Shaping a nanobody against ribosomal protein bL21

How should a binder cover a surface where greasy side chains, charged lysines and polar backbone lie side by side? Burying the first is usually favorable, while taking water away from the others has a cost. This is the problem posed by a patch of strands and loops on the target, large ribosomal subunit protein bL21 from an unclassified Candidatus Omnitrophota bacterium.

Target sequence: MSTYAIAEIANLQYKLIKGQQIETQRVESKKDKTFKTDKVMMIKDGKNLLVGSPYIKGASVSCEVVRDFRGEKLISFKYKRRKKSRWKKGHRQEMSLLKVTEIKSE

Starting nanobody: EVQLVESGGGLVQPGGSLRLSCAASGYTISDYAMGWYRQAPGKGREFVAAIDDDGDASYADSVKGRFTISRDNSKNTVYLQMNSLRAEDTAVYYCAALNLSYLPKRYWGQGTQVTVSS

The two are predicted to dock like this:
Amino acid sequence: MSTYAIAEIANLQYKLIKGQQIETQRVESKKDKTFKTDKVMMIKDGKNLLVGSPYIKGASVSCEVVRDFRGEKLISFKYKRRKKSRWKKGHRQEMSLLKVTEIKSE
Amino acid sequence: EVQLVESGGGLVQPGGSLRLSCAASGYTISDYAMGWYRQAPGKGREFVAAIDDDGDASYADSVKGRFTISRDNSKNTVYLQMNSLRAEDTAVYYCAALNLSYLPKRYWGQGTQVTVSS
Repeated sequence: MSTYAIAEIANLQYKLIKGQQIETQRVESKKDKTFKTDKVMMIKDGKNLLVGSPYIKGASVSCEVVRDFRGEKLISFKYKRRKKSRWKKGHRQEMSLLKVTEIKSE
Repeated sequence: EVQLVESGGGLVQPGGSLRLSCAASGYTISDYAMGWYRQAPGKGREFVAAIDDDGDASYADSVKGRFTISRDNSKNTVYLQMNSLRAEDTAVYYCAALNLSYLPKRYWGQGTQVTVSS
């Protein structure tokens, strides 16, 4: 029997299972290095599937923010290659490594 | 590019039935949850039904016992069988992909109109 949730973190959907670590765009953690989202779109618990419209009221997913880091560089200005040499110094995505600690359906 | 195309809507009398189809392209639905939402004129989008990759389904209370969601992974298609239709089921019905790794702006298409009228 496994429980998972589909939840929105930083405007992206993630499939989340307790104990899983995931890399997301940087989140704002509380002082105790926790993060919680109430934007939970779906929870599967055994064969029971709960789906929100679009979010399940009262549901939440809690995470530990294991660390913040910077991801791979992104290139955002294609016209700059030809006319203005505005190839950016690498802009790297601000990221968080999250560990899912709790999925609450209510 | 991910596209979901809904079809099968139409005009039906109360008590009638319709079967909606959602053909997916740009990805293979077999590993994903899929769902149906609807929007009546002047109202917000409302959840109707969902089915996950294991085949377990969930329904809004207003449609339980009347609607059945199913999937055919070999055709990359999700269906909504709608029985015992009522006037309040009148809406545009949208198919949605529920567990992609992002919330795409276009995870449903233009929808298919269902009108229940005597």

Residues are numbered sequentially along each chain, not by an antibody scheme. The binder meets the target with its framework and all three variable loops, CDR1, CDR2 and CDR3. Each step makes one or more swaps in the running best. Structures and effects alike come from computation, not from experiment.

The binder first receives valine in place of Ala50, in CDR2. No net effect on binding is predicted. Both side chains rest against target Val51, so the extra carbons appear to add little. Alanine stays.

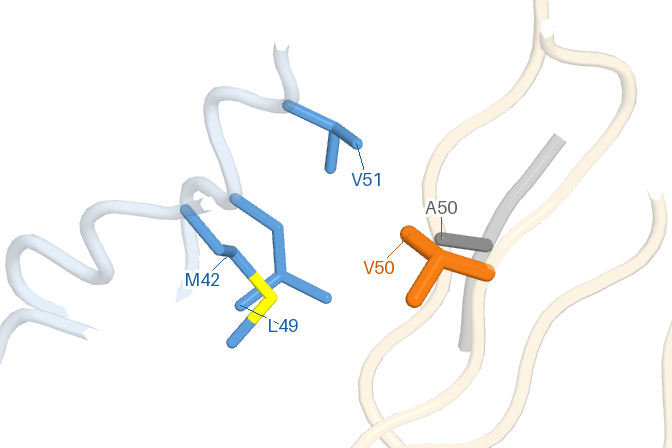
Valine in place of Ala50 near target Met42, Leu49 and Val51, with the old side chain gray, the new orange and target residues blue. In every panel, a dashed line is a polar contact in that particular model; the text counts only contacts that most of the models share.

With threonine in place of Ala57, in CDR2, the binder is predicted to outperform the running best. Either residue only grazes target Leu49. Elsewhere, binder Leu98 gains contact with target Met42, while binder Asp52 loses its hydrogen bond to target Tyr4. The local contacts do not explain the gain, which may be indirect. Thr57 is carried forward.

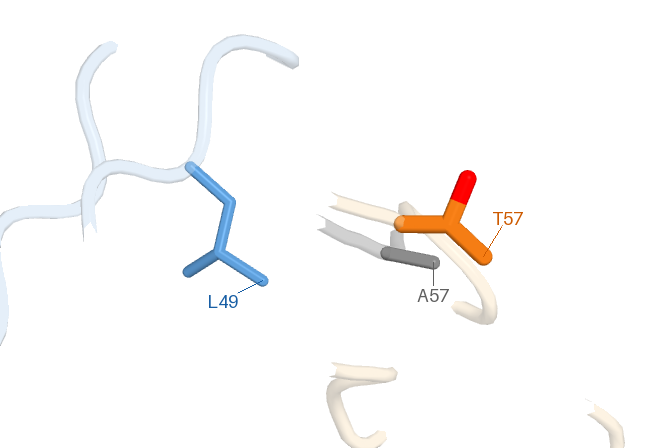
Threonine in place of Ala57, beside target Leu49.

A CDR2 variant with isoleucine in place of Asp56, alanine in place of Thr57 and tryptophan in place of Ser58 is expected to bind far less strongly. It cannot be placed reliably on the target. Previously, Asp56 formed a salt bridge with target Lys44, and Ser58 hydrogen-bonded to the backbone of target Leu49. Lost charge and added bulk are both plausible causes.

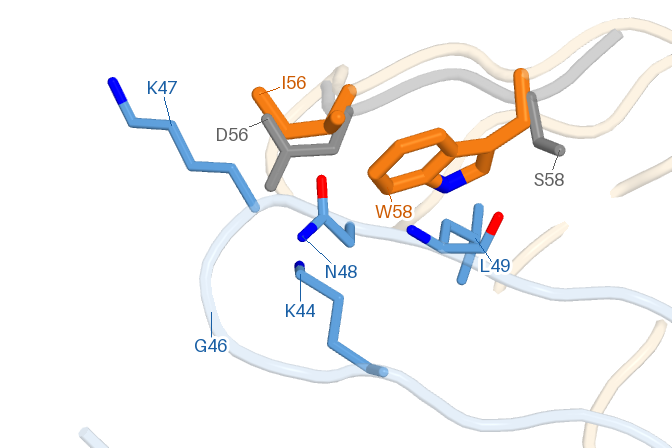
Tryptophan in place of Ser58 and isoleucine in place of Asp56, laid onto the earlier pose by target Lys44, Lys47 and Leu49.

Next comes proline in place of Ala50. The predicted result is a large impairment. Alanine lightly touches target Leu49 and Val51, whereas the variant has no dependable bound structure. Since valine is tolerated here, proline's constrained backbone and missing amide hydrogen are likelier problems than its size.

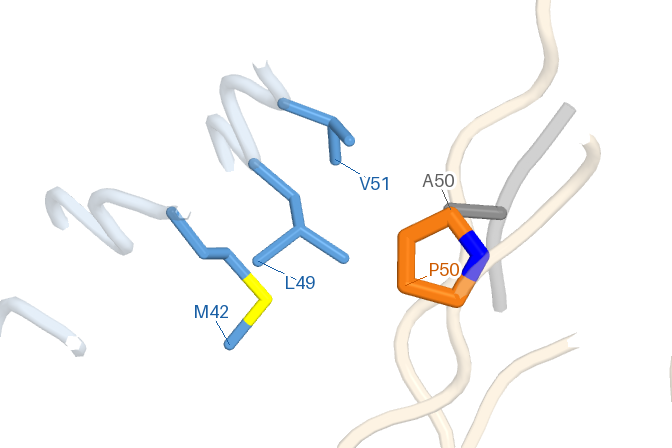
Proline in place of Ala50, near target Met42, Leu49 and Val51.

With isoleucine in place of both Asp52 and Thr57 in CDR2, the binder is predicted to fall far below the running best. Its position on the target becomes uncertain. Isoleucine cannot reproduce the salt bridge from Asp52 to target Lys44, although either swap could be responsible.

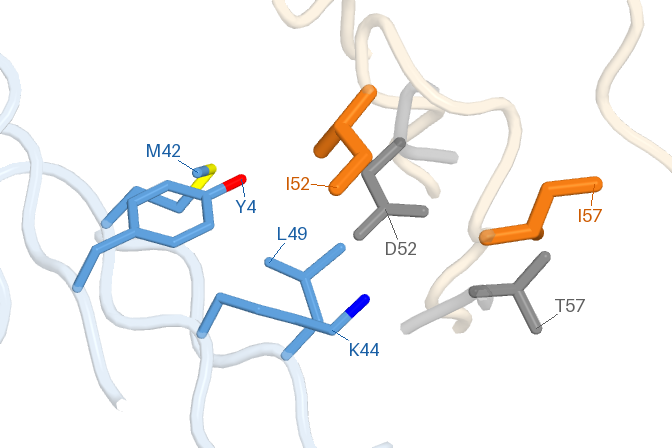
Isoleucines in place of Asp52 and Thr57, near target Tyr4, Met42, Lys44 and Leu49.

A CDR3 variant with aspartate in place of Leu98, tryptophan in place of Asn99 and phenylalanine in place of Arg106 is expected to bind much more weakly. The old residues touch target Met42, Ile6 and Met41, respectively, and no trustworthy arrangement emerges for the new ones. This nonpolar patch may accommodate a charge or a bulky ring poorly.

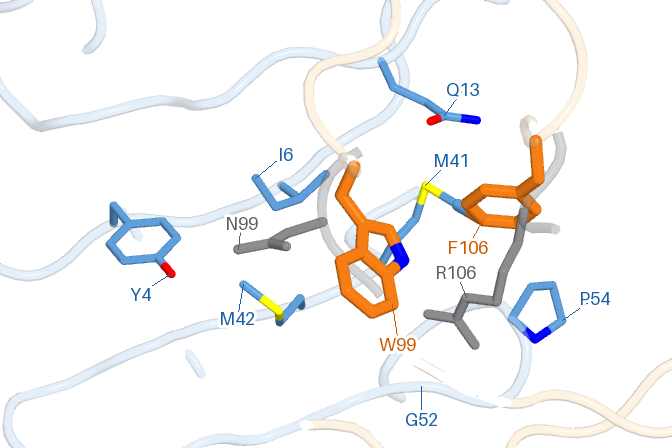
Tryptophan in place of Asn99 and phenylalanine in place of Arg106, near target Ile6, Met41 and Met42.

The following step puts arginine in place of Tyr102, in CDR3. Predicted binding is essentially unchanged. Both residues lie against target Tyr14 and share a backbone-to-backbone hydrogen bond with target Gln13, a bond that needs no particular side chain. Tyrosine stays.

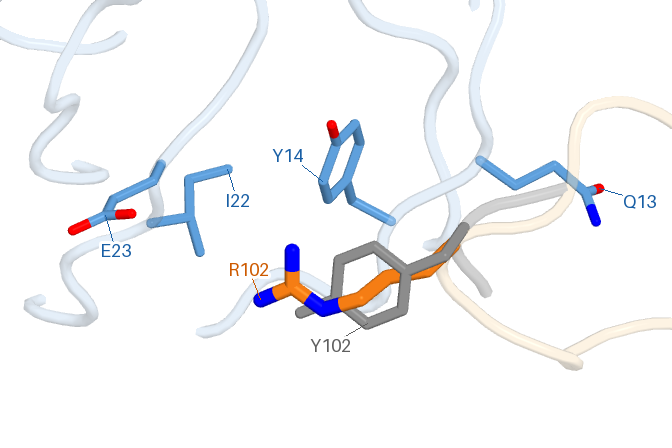
Arginine in place of Tyr102, near target Gln13 and Tyr14.

With phenylalanine in place of both Ser101 and Arg106 in CDR3, the binder is computed to underperform the running best. Ser101's hydrogen bond to the backbone of target Lys15 gives way to a glancing contact with target Gln13. Phe106 keeps target Met41 and adds target Pro54. The binder shifts, its Leu100 backbone bonding to target Gln13 and its Leu98 leaving target Met42. The new contacts apparently fail to repay the losses.

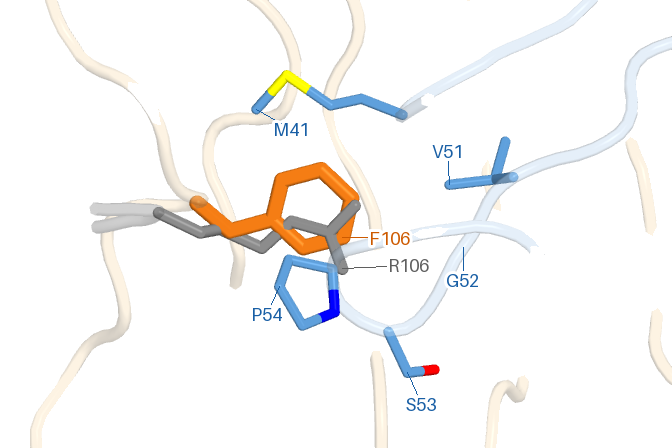
Phenylalanine in place of Arg106 near target Met41 and Pro54, with the old binder laid onto the new pose.

The variant with phenylalanine in place of Asp52, isoleucine in place of Asn99 and tyrosine in place of Pro104 is expected to bind far less strongly. No convincing complex emerges. The swaps remove a CDR2 salt bridge to target Lys44 and alter CDR3 residues that touched target Ile6 and Leu12, so the blame cannot be divided.

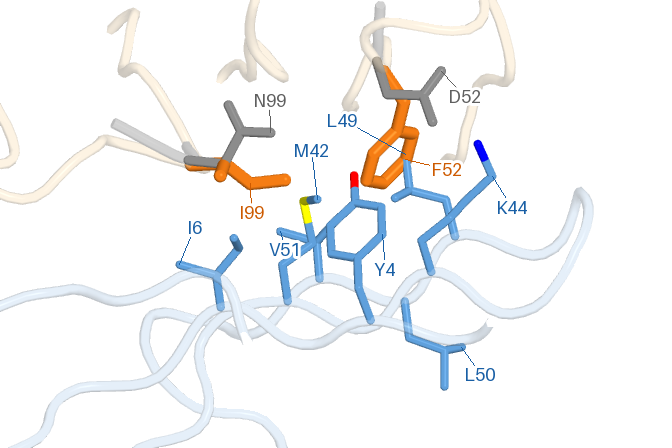
Phenylalanine in place of Asp52 and isoleucine in place of Asn99, laid onto the earlier pose by target Ile6, Met42 and Lys44.

The binder now takes proline in place of Ala33 in CDR1 and phenylalanine in place of Asp54 in CDR2. The prediction is impaired binding. Proline keeps target Met42 and adds target Ile6, but phenylalanine merely brushes target Lys44, where aspartate made a salt bridge. Binder Asp52 gains contacts with target Tyr4 and Lys44, and binder Asp53 pairs with target Lys15. The lost bridge or proline's rigidity may outweigh these gains.

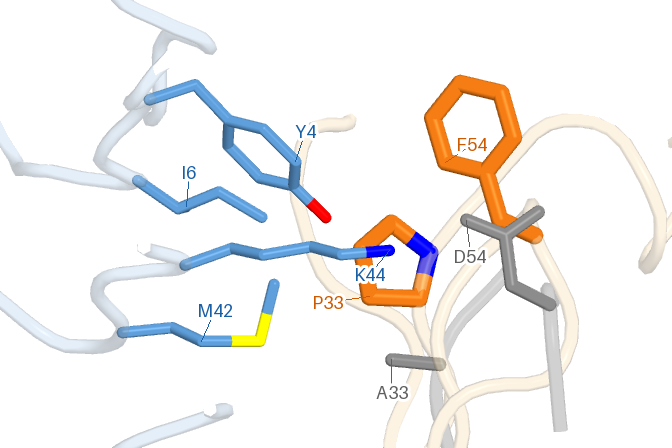
Proline in place of Ala33 and phenylalanine in place of Asp54, near target Ile6, Met42 and Lys44.

With methionine in place of Ala33 and tyrosine in place of CDR3's Leu103, the binder is predicted to beat the running best. Flexible, nonpolar methionine reaches target Leu49 as well as Met42. Tyrosine settles against target Tyr14, whereas leucine only skimmed target Asn11, Leu12 and Gln13. The backbones of binder Leu100 and Tyr102 gain hydrogen bonds to target Lys15, though binder Leu98 leaves target Met42. Better packing at either swapped position could explain the result, and both swaps are kept.

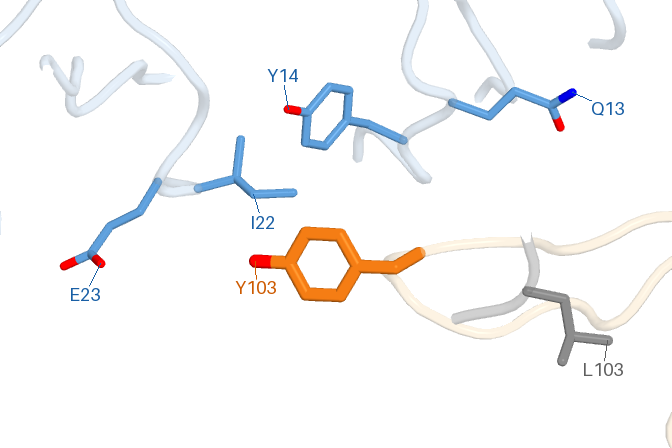
Tyrosine in place of Leu103 near target Tyr14, Ile22 and Glu23, with the old binder laid onto the new pose.

The variant with tryptophan in place of Asp56, glutamate in place of Ser101 and lysine in place of Tyr103 is expected to bind much less tightly. Tryptophan still lies against target Lys44 and Lys47 but forms no salt bridge. Glutamate, like serine, hardly reaches target Lys15. Lysine retains contact with target Tyr14, which binder Tyr102 now also meets. Contact alone seems a poor substitute for the lost charge pair or aromatic ring.

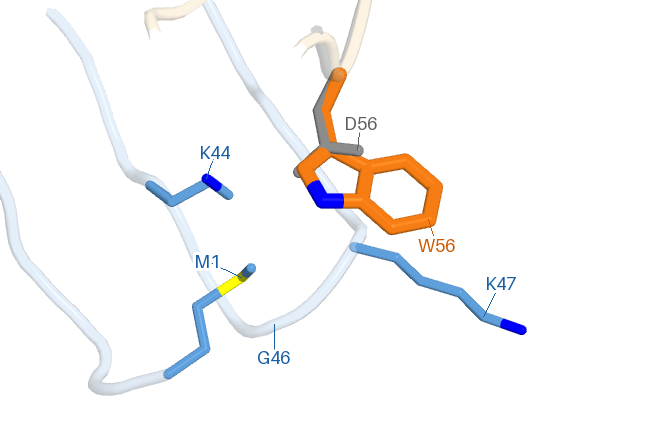
Tryptophan in place of Asp56, near target Lys44, Gly46 and Lys47.

The binder is then given alanine in place of Ser58. No net change in binding is computed. The hydrogen bond to target Leu49's backbone disappears, while alanine nestles against target Leu49 and Val51. That bond seems dispensable, or offset by packing. The running best keeps serine.

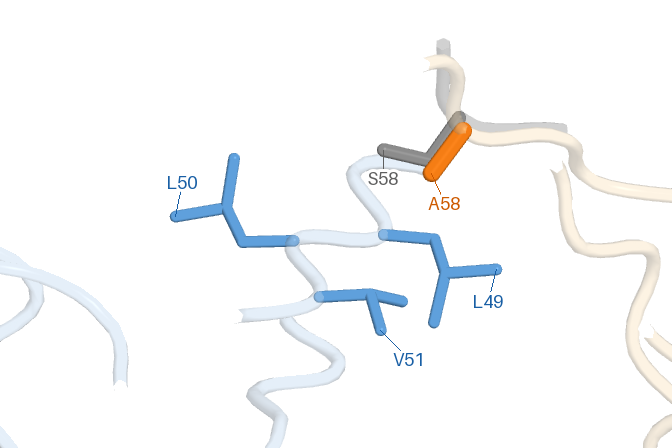
Alanine in place of Ser58, near target Leu49, Leu50 and Val51.

With alanine in place of Thr57 and tryptophan in place of Ser58, the binder is predicted to trail the running best by far. Both old residues sit by target Leu49, and the variant finds no reliable placement. Because the starting design tolerates Ala57, tryptophan's bulk is the stronger suspect, though it is not tested alone.

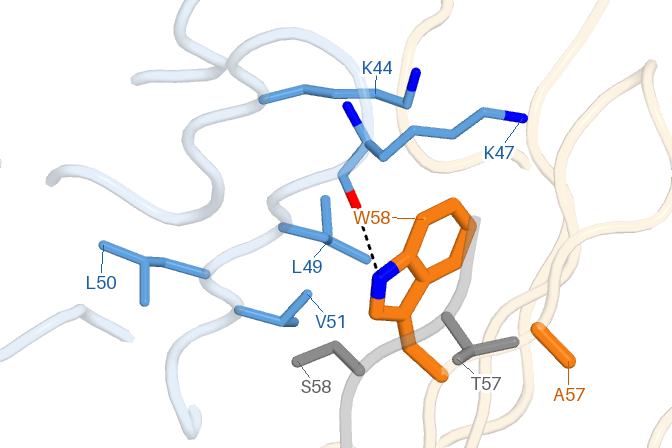
Alanine in place of Thr57 and tryptophan in place of Ser58, near target Lys47, Leu49 and Val51.

The variant with phenylalanine in place of both Asp52 and Ser58, and threonine in place of Tyr103, is expected to bind far more weakly. The rings touch more of the target, including Met42 and Asn48, but give up a salt bridge to its Lys44 and a hydrogen bond to its Leu49. Threonine still meets target Tyr14. Binder Leu98 regains target Met42, yet binder Met33 leaves target Leu49 and binder Phe47 loses its backbone bond to target Ser53. The rings may be wedging neighboring contacts apart.

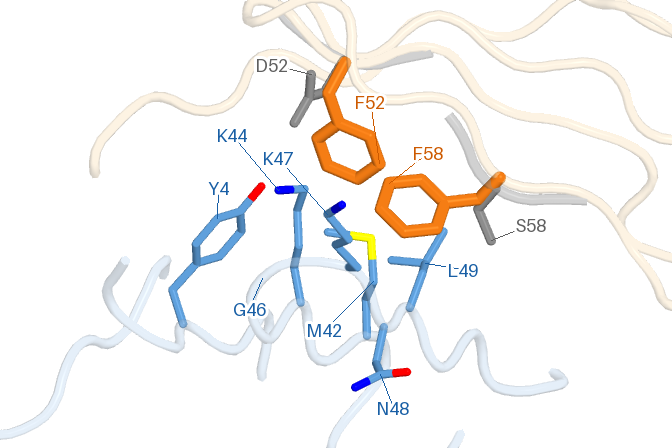
Phenylalanines in place of Asp52 and Ser58 near target Met42, Lys44 and Leu49, with the old binder laid onto the new pose.

The binder receives serine in place of Thr28, phenylalanine in place of Tyr32 and asparagine in place of Tyr102. Enhanced binding is predicted. Neither CDR1 position, 28 or 32, touches the target consistently, before or after. Asn102 preserves the backbone bond to target Lys15 and gives up tyrosine's contact with target Ile17. These contacts leave the gain unexplained. All three swaps are kept.

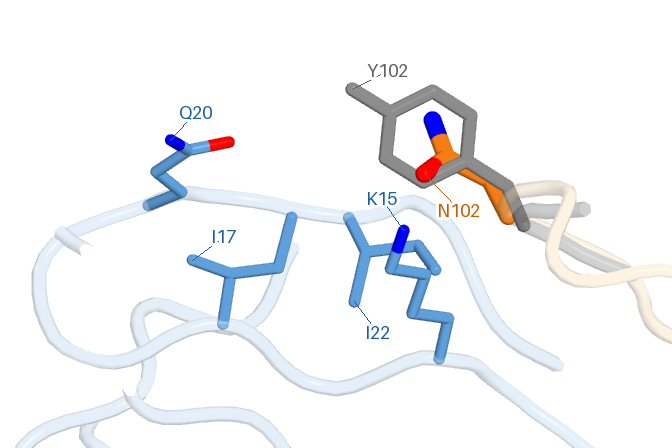
Asparagine in place of Tyr102, near target Lys15 and Ile17.

The overall best thus carries Ser28, Phe32, Met33, Thr57, Asn102 and Tyr103. Its interface is modelled with confidence, and its predicted binding is far better than at the start.

Final nanobody: EVQLVESGGGLVQPGGSLRLSCAASGYSISDFMMGWYRQAPGKGREFVAAIDDDGDTSYADSVKGRFTISRDNSKNTVYLQMNSLRAEDTAVYYCAALNLSNYPKRYWGQGTQVTVSS

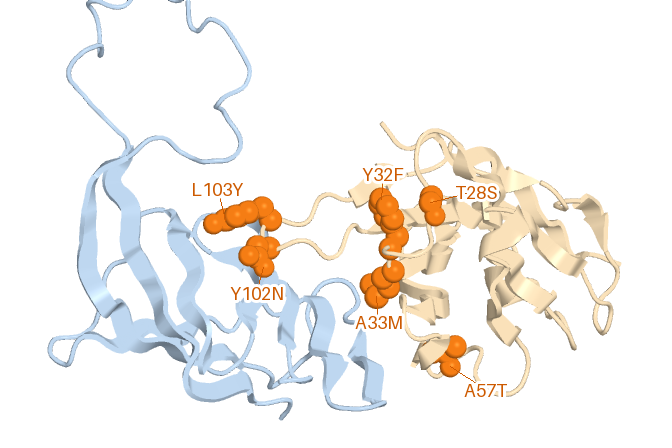
The final complex, with the target pale blue, the binder pale orange and side chains that differ from the start as orange spheres.

The predictions favor a binder that surrounds target Lys44 with aspartates at positions 52, 54 and 56. Every variant losing one fares worse, although always alongside other swaps. For the target's Met42, Leu49 and Val51, they favor nonpolar cover, supplied by binder Met33 with help from framework Phe47. In the binder's CDR3, the favored design bonds to target Lys15 through the backbone at 100 and 102, and sets Tyr103 and Pro104 against target Tyr14. That binder tyrosine also meets target Ile22 and hydrogen-bonds to the backbone of target Glu23.

Elsewhere in the binder, the predictions favor threonine at 57 and accept alanine or valine at 50 and serine or alanine at 58. They argue against proline at 50, large rings at 58, and trading the CDR2 salt bridges for hydrophobic bulk.